# Questions on a minibinder and its interface

The target is the protein associated with RNAse G/E from Tepidiforma.

Target sequence: MLNPVLVRKLKYDGSLRSAWPGDLIDARGDDWLIVFHDPERHQKQPPEPGEPRGFGIHTIGLREPLTVLHWFDELGRFLEAKCDAALPAALAGRTIDFVDLDLDVIVLPGGHHYIRDRDVFEARAAAMGYPHDVRRAAWCGILHALRMVRRGRFPFDGTPEALLGRELAARGPL

Starting binder sequence: SREEEKEELARFIEEVEEDGDVDKEILAALYQIHKEVKGPDSTLEELVNMMPPGLQELFEGVPTEDEVADYLRGQ

Predicted starting complex, target first:
Amino acid sequence: MLNPVLVRKLKYDGSLRSAWPGDLIDARGDDWLIVFHDPERHQKQPPEPGEPRGFGIHTIGLREPLTVLHWFDELGRFLEAKCDAALPAALAGRTIDFVDLDLDVIVLPGGHHYIRDRDVFEARAAAMGYPHDVRRAAWCGILHALRMVRRGRFPFDGTPEALLGRELAARGPL
Amino acid sequence: SREEEKEELARFIEEVEEDGDVDKEILAALYQIHKEVKGPDSTLEELVNMMPPGLQELFEGVPTEDEVADYLRGQ
């Protein structure tokens, strides 16, 4: 039973960075949507340079200023997670929009993690006129990501791995 | 609102204290949030003074404001 959605990544000025089809496979209350991206069925348009190839589990914040993407290789092994500071997402029909705020936390196998792209954030905040509450929201998202990773809290509690395993079992062998 | 933002910052500080895991990255994120709530003239000392006494003790040995700013510029 597929529940197709389109995840759209926007810039603060409203411009579209990418549109990425996926399957909405879970929800956690009113706070999170979880979208599965299958590299054979769900092509991101346009693809972003340097992204891993593989399956995505996208944990999309509806209230928190944070959206997390777990990447897995074609064998289902964890590659990296990208925790994006973003405005809380909006679901309208089958479209999920989130405004990317440039800052992120990268999480690597073995637990190493770091804040990235502060310089990009500062430049874009100036160019697109991020007001103080948007800049604050970006850093709130980063704080939440750091805390989640360090404490092993959802979505860093094994949930993306379990959901991927379920999807792969339902759709065919690895 | 500014009042909701101040209340939110207070909650973040309490949650960080419950975690007990404070380092350069957590401090840097809290400091940036504090600057947005309080304005451009806010200082790290003001942030530390908002912390509960047990968490204030954890900040002994944390980097200076210049060190935090330098760390964040490298991100």

All structures here are computed, and every effect on binding is an estimate that no experiment has tested.

## The loop after helix 1, and helix 5

Q: Would D21Q, in the binder's loop after helix 1, be a gain or a loss for binding?

A: A large predicted loss, so the starting design remains the reference, our running best. D21 forms a salt bridge with target R150, whereas neutral glutamine finds no lasting partner. Binder E25 and L30 also lose their packing against target L146 and L143, respectively. The contacts alone cannot tell us which change matters most.

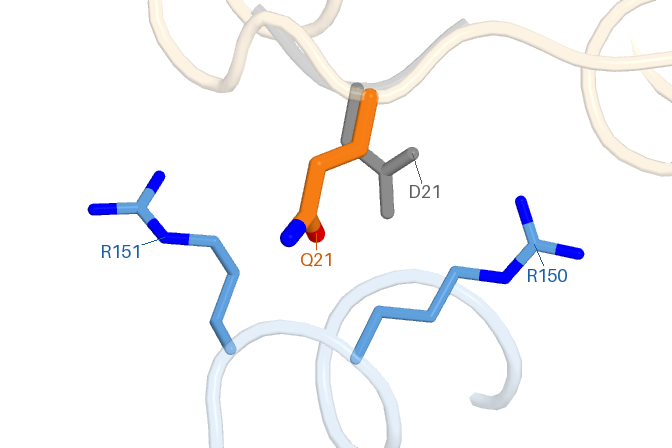
D21Q beside target R150 and R151, with the old side chain gray, the new one orange and target residues blue. Each close-up shows one of several predicted models, with close polar atoms joined by dashes; the description keeps to bonds found in a majority of the models.

Q: Does L72A, in binder helix 5, cost us anything in binding?

A: No cost; predicted binding holds, and the reference stays. Leucine lies against target R118 and W139, while the smaller alanine reaches only R118. New contacts may compensate: binder E36 hydrogen-bonds to target H132, and binder R73 rests against target R118.

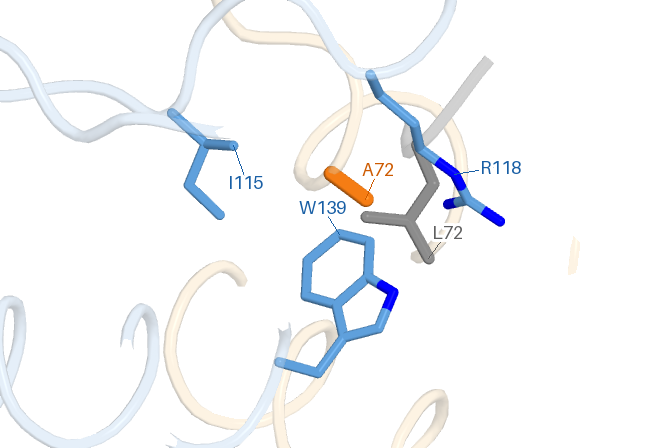
L72A with target I115, R118 and W139.

Q: Could A69E, also in helix 5, give the binder a tighter hold?

A: Yes, a tighter predicted hold, and this mutant becomes the reference. Alanine has no regular partner, but the longer, negatively charged glutamate forms a salt bridge with target R118, a likely source of the gain. Binder E36 and Y71 add hydrogen bonds to target H132 and the target I115 backbone, respectively. The gain comes even though binder I26 leaves target L143 and binder K35 approaches the like-charged R118.

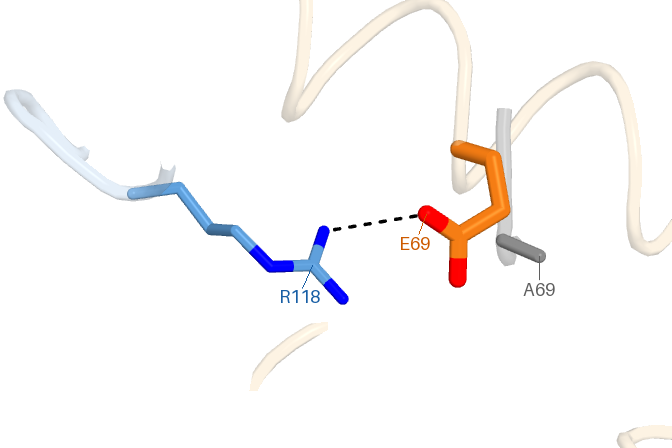
A69E with target R118.

## Helix 2 and its neighbours

Q: With A69E carried forward, would E36R in binder helix 2 be a gain or a loss?

A: A large computed loss. E36 forms a salt bridge with target R135, lies against target R135 and R136, and hydrogen-bonds to target H132. The mutant cannot be placed reliably on the target, so its contacts are unknown. Repulsion between the new arginine and the target's arginines is a reasonable inference.

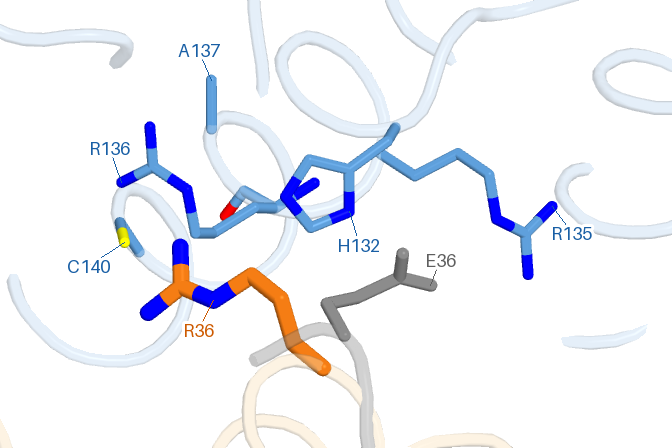
E36R, with the mutant laid onto the reference pose, beside target H132, R135, R136, A137 and C140.

Q: Does Q32M, a turn earlier in that helix, cost us any binding?

A: No, it is predicted to gain binding, and the reference now carries Q32M with A69E. Glutamine rests against target W139; methionine keeps that contact and also reaches target R118. Its flexible, nonpolar side chain probably suits the tryptophan ring and arginine's hydrocarbon stem better than a polar amide does.

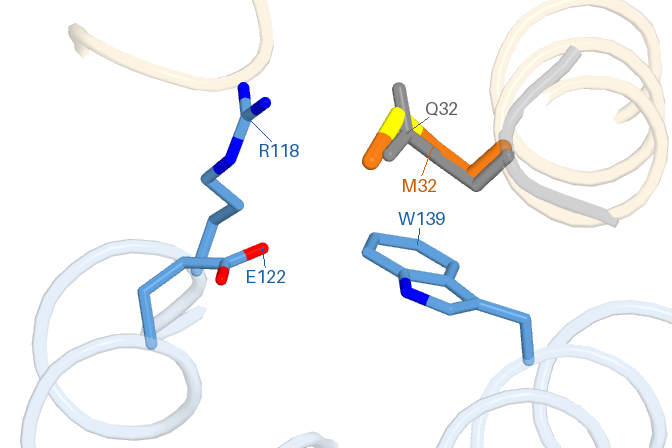
Q32M with target R118, E122 and W139.

## Charged side chains and the binder's tail

Q: Could E15V, in binder helix 1, tighten the hold on the target?

A: No, the modelled hold is far looser. Valine still touches target R147 but cannot replace glutamate's salt bridge to it. Further along the helix, binder E4 takes over contacts with target H132 and R136 from binder E5. Both the missing charge pair and a shift in the helix's seating may contribute.

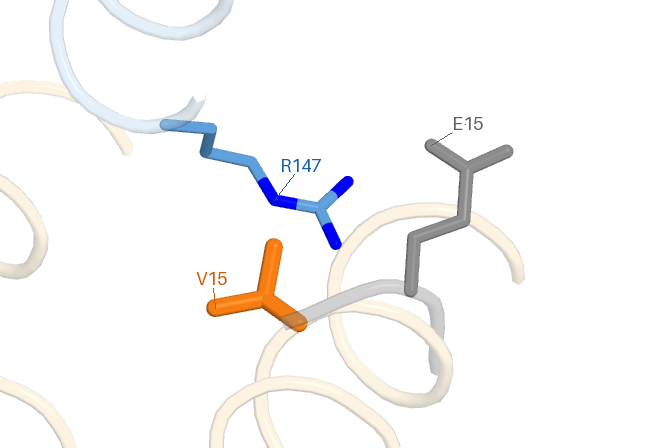
E15V with target R147.

Q: Would R73D, a charge reversal in binder helix 5, be a gain or a loss?

A: Neither one, by prediction, so the reference keeps R73. That arginine has no persistent contact in the reference, while aspartate forms a salt bridge with target R118. Binder E69 already pairs with R118, which may leave little for another acid to add.

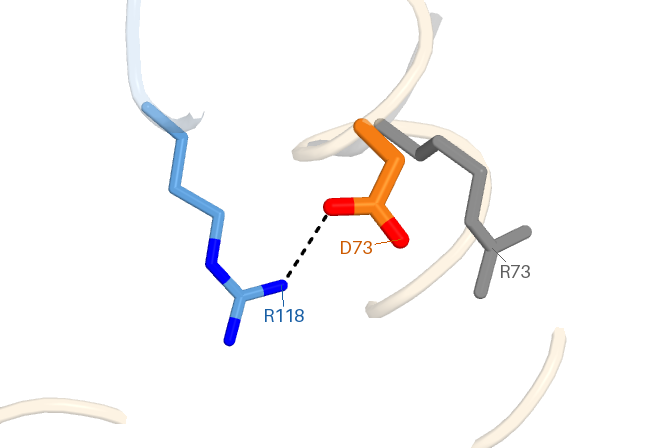
R73D with target R118.

Q: Does D19Q, in binder helix 1, cost us anything?

A: Yes, a great deal of predicted binding is lost. D19 forms salt bridges with target R147 and R153 and leans against target R151. Glutamine stays against R151 and adds a hydrogen bond involving the backbone, but the salt bridges disappear. Elsewhere, binder Q75 gains a backbone hydrogen bond with target D117, and binder D23 loses its bond to target H113. Neutral hydrogen bonding seems a poor substitute for charge among these arginines.

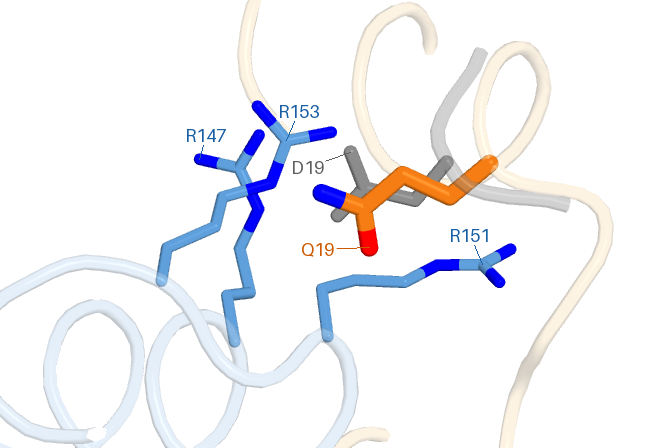
D19Q with target R147, R151 and R153.

Q: Could Q75M, at the binder's C terminus, give a tighter hold?

A: No, a looser hold is expected. Glutamine lies against target I115, while methionine settles against target Y114. Binder L72 also loses I115, and binder D23 no longer hydrogen-bonds to target H113. The edit appears to unsettle the fit along this target strand.

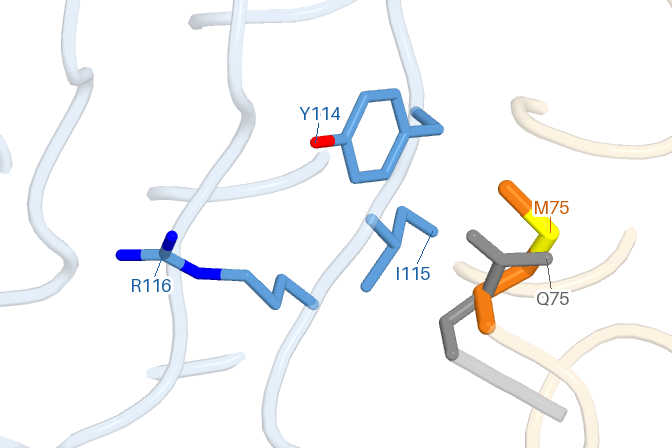
Q75M with target Y114, I115 and R116.

Q: Would E69L, in binder helix 5, be a gain or a loss for binding?

A: A predicted loss. Glutamate's salt bridge with target R118 gives way to a glancing contact from leucine, and binder M32 loses its packing against that arginine too. Nonpolar bulk apparently cannot do the acid's job here.

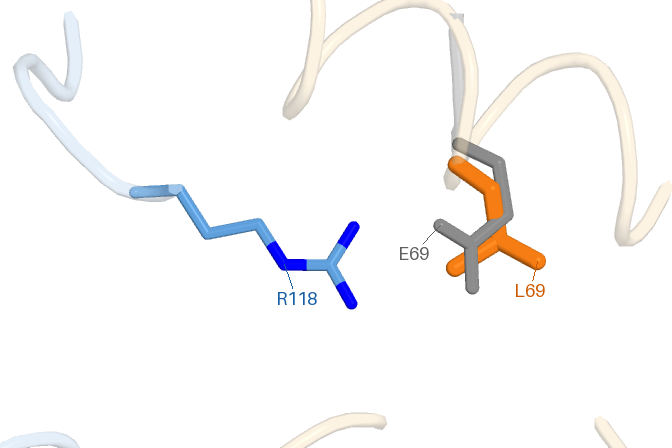
E69L with target R118.

Q: Does D21Y, in the binder's loop after helix 1, cost us any binding?

A: No cost; computed binding is about the same, and the reference keeps D21. Tyrosine gives up the salt bridge with target R150 but still lies against it. Binder D23 loses its hydrogen bond to target H113, and binder I26 loses contact with R150. An aromatic ring against arginine may compensate in a way glutamine cannot, although D21Q is judged against a different reference.

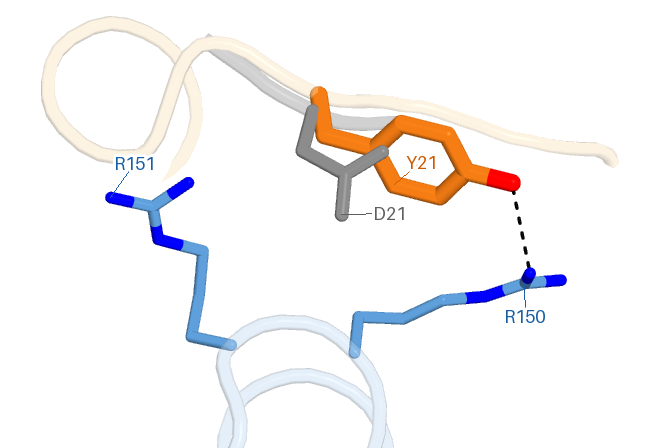
D21Y with target R150 and R151.

## The nonpolar centre and the arginines around it

Q: Could I33V, in binder helix 2, give the binder a tighter hold?

A: No, the predicted hold is looser. Isoleucine fits against target W139, C140 and L143. Valine, one carbon smaller, keeps W139 and C140 but falls short of L143. With no other contact changing, incomplete filling of this nonpolar patch is the likely cause.

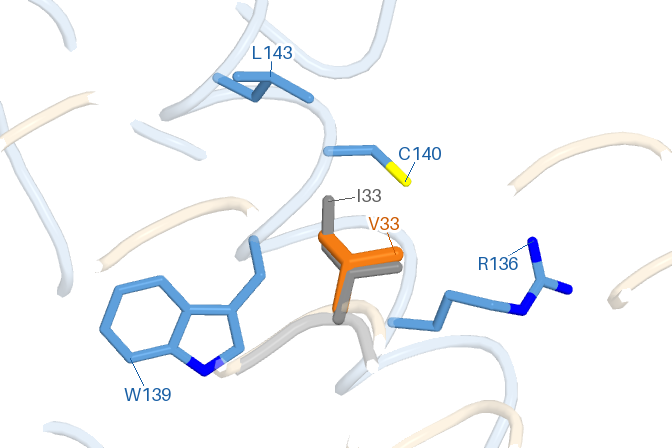
I33V with target R136, W139, C140 and L143.

Q: Would E69A, restoring the binder's starting residue in helix 5, be a gain or a loss?

A: A modelled loss. The salt bridge with target R118 goes, and alanine makes no lasting contact in its place. Since both alanine and leucine fare worse than glutamate, negative charge is probably what this position contributes.

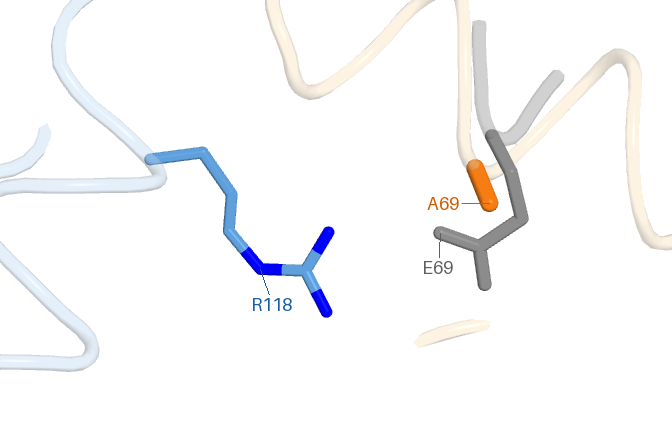
E69A with target R118.

Q: Does I26M, in binder helix 2, cost us anything in binding?

A: Yes, predicted binding falls sharply. Isoleucine sits against target L146 and R150; methionine keeps both and adds target L143. These contacts do not explain the loss. One possibility is that compact, branched isoleucine fits in a way a longer, more flexible chain cannot.

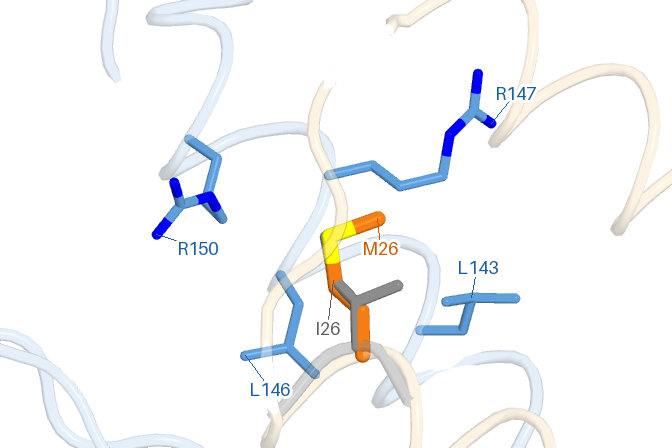
I26M with target L143, L146, R147 and R150.

Q: Could I26W, an aromatic ring at the same position, tighten the hold?

A: No, the computed hold is much looser. Tryptophan keeps target R150 but trades target L146 for L143 and R147. Binder E18 and D19 gain salt bridges with target R151, while D19 loses its bridge to target R153. Binder D21 stops packing against R150, and binder D23 loses its bond to target H113. The bulky ring seems to displace its neighbours.

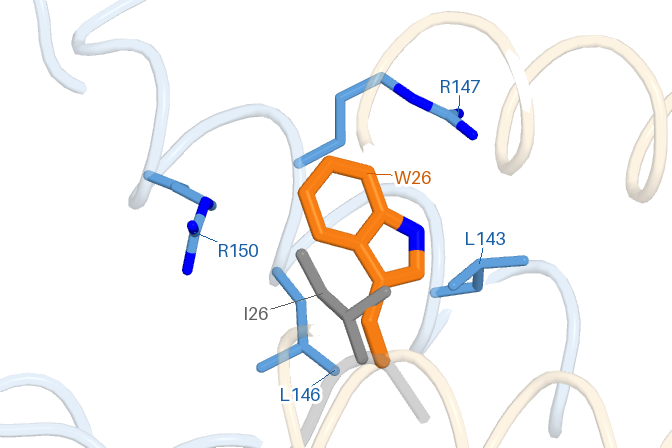
I26W with target L143, L146, R147 and R150.

Q: Would V16K, in binder helix 1, be a gain or a loss?

A: A large predicted loss. Valine only grazes target L143 and R147, and lysine finds no stable partner. Yet binder E5 loses contacts with target H132 and R136, while binder E8 picks up target L143, H144 and R147. This suggests that a long, positive side chain near a nonpolar, arginine-lined surface pushes the helix into a different position.

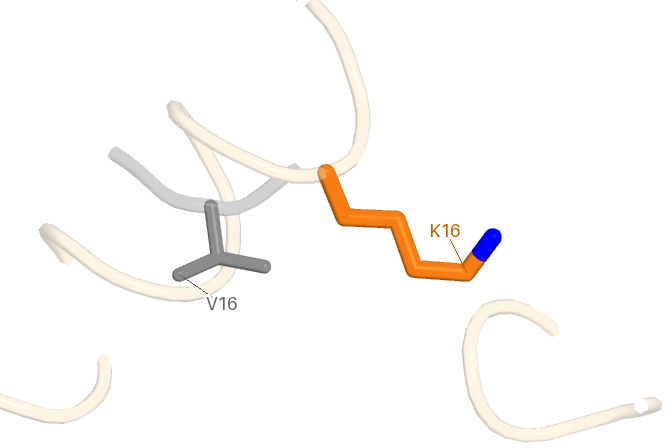
V16K, with the reference binder laid onto the mutant's pose and no target residue near enough to draw.

Q: Does I26E, placing an acid in binder helix 2, cost us any binding?

A: Yes, the expected loss is large. Glutamate keeps isoleucine's contacts with target L146 and R150, reaches target L143 and forms a salt bridge with R150. Meanwhile, binder D19 switches a salt bridge from target R153 to R151, and binder D21 loses its packing against R150. Burying charge beside leucines may be costly, but the methionine and tryptophan results suggest that isoleucine's shape matters too.

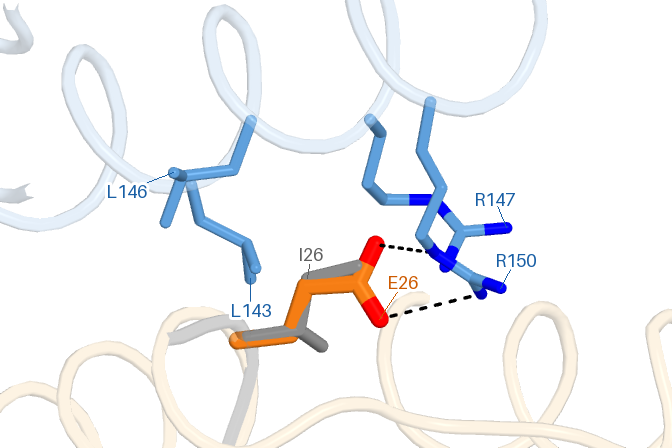
I26E with target L143, L146, R147 and R150.

## The whole interface

The best design overall carries Q32M and A69E. It is predicted to bind far better than the starting design, and its interface is modelled with confidence.

Final binder sequence: SREEEKEELARFIEEVEEDGDVDKEILAALYMIHKEVKGPDSTLEELVNMMPPGLQELFEGVPTEDEVEDYLRGQ

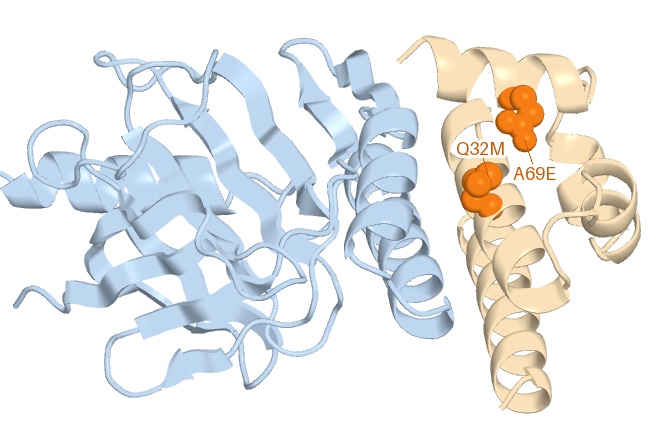
The final complex, with the target pale blue, the binder pale orange and the Q32M and A69E side chains as orange spheres.

What does this target want from a binder? The predictions favor a closely fitted nonpolar centre surrounded by acids. In the centre, binder I26 meets target L146 and R150, binder I33 spans target W139, C140 and L143, and binder M32 lies against target W139 and R118. Binder F12, A29 and L30 also cover target L143, though no mutant tests them.

Around that centre, the predictions favor binder E15 facing target R147, binder D19 facing target R147 and R153, binder E36 facing target R135, and binder E69 facing target R118. Binder position 21 accepts aspartate or tyrosine, while alanine at 72 or an extra acid at 73 makes little difference.

On the binder, the predictions argue against removing the charge at 15, 19 or 69, reversing it at 36, and placing lysine at 16, glutamine at 21 or methionine at 75. They also disfavor shortening I33 or replacing I26 with a longer, bulkier or charged side chain, even one that makes new contacts.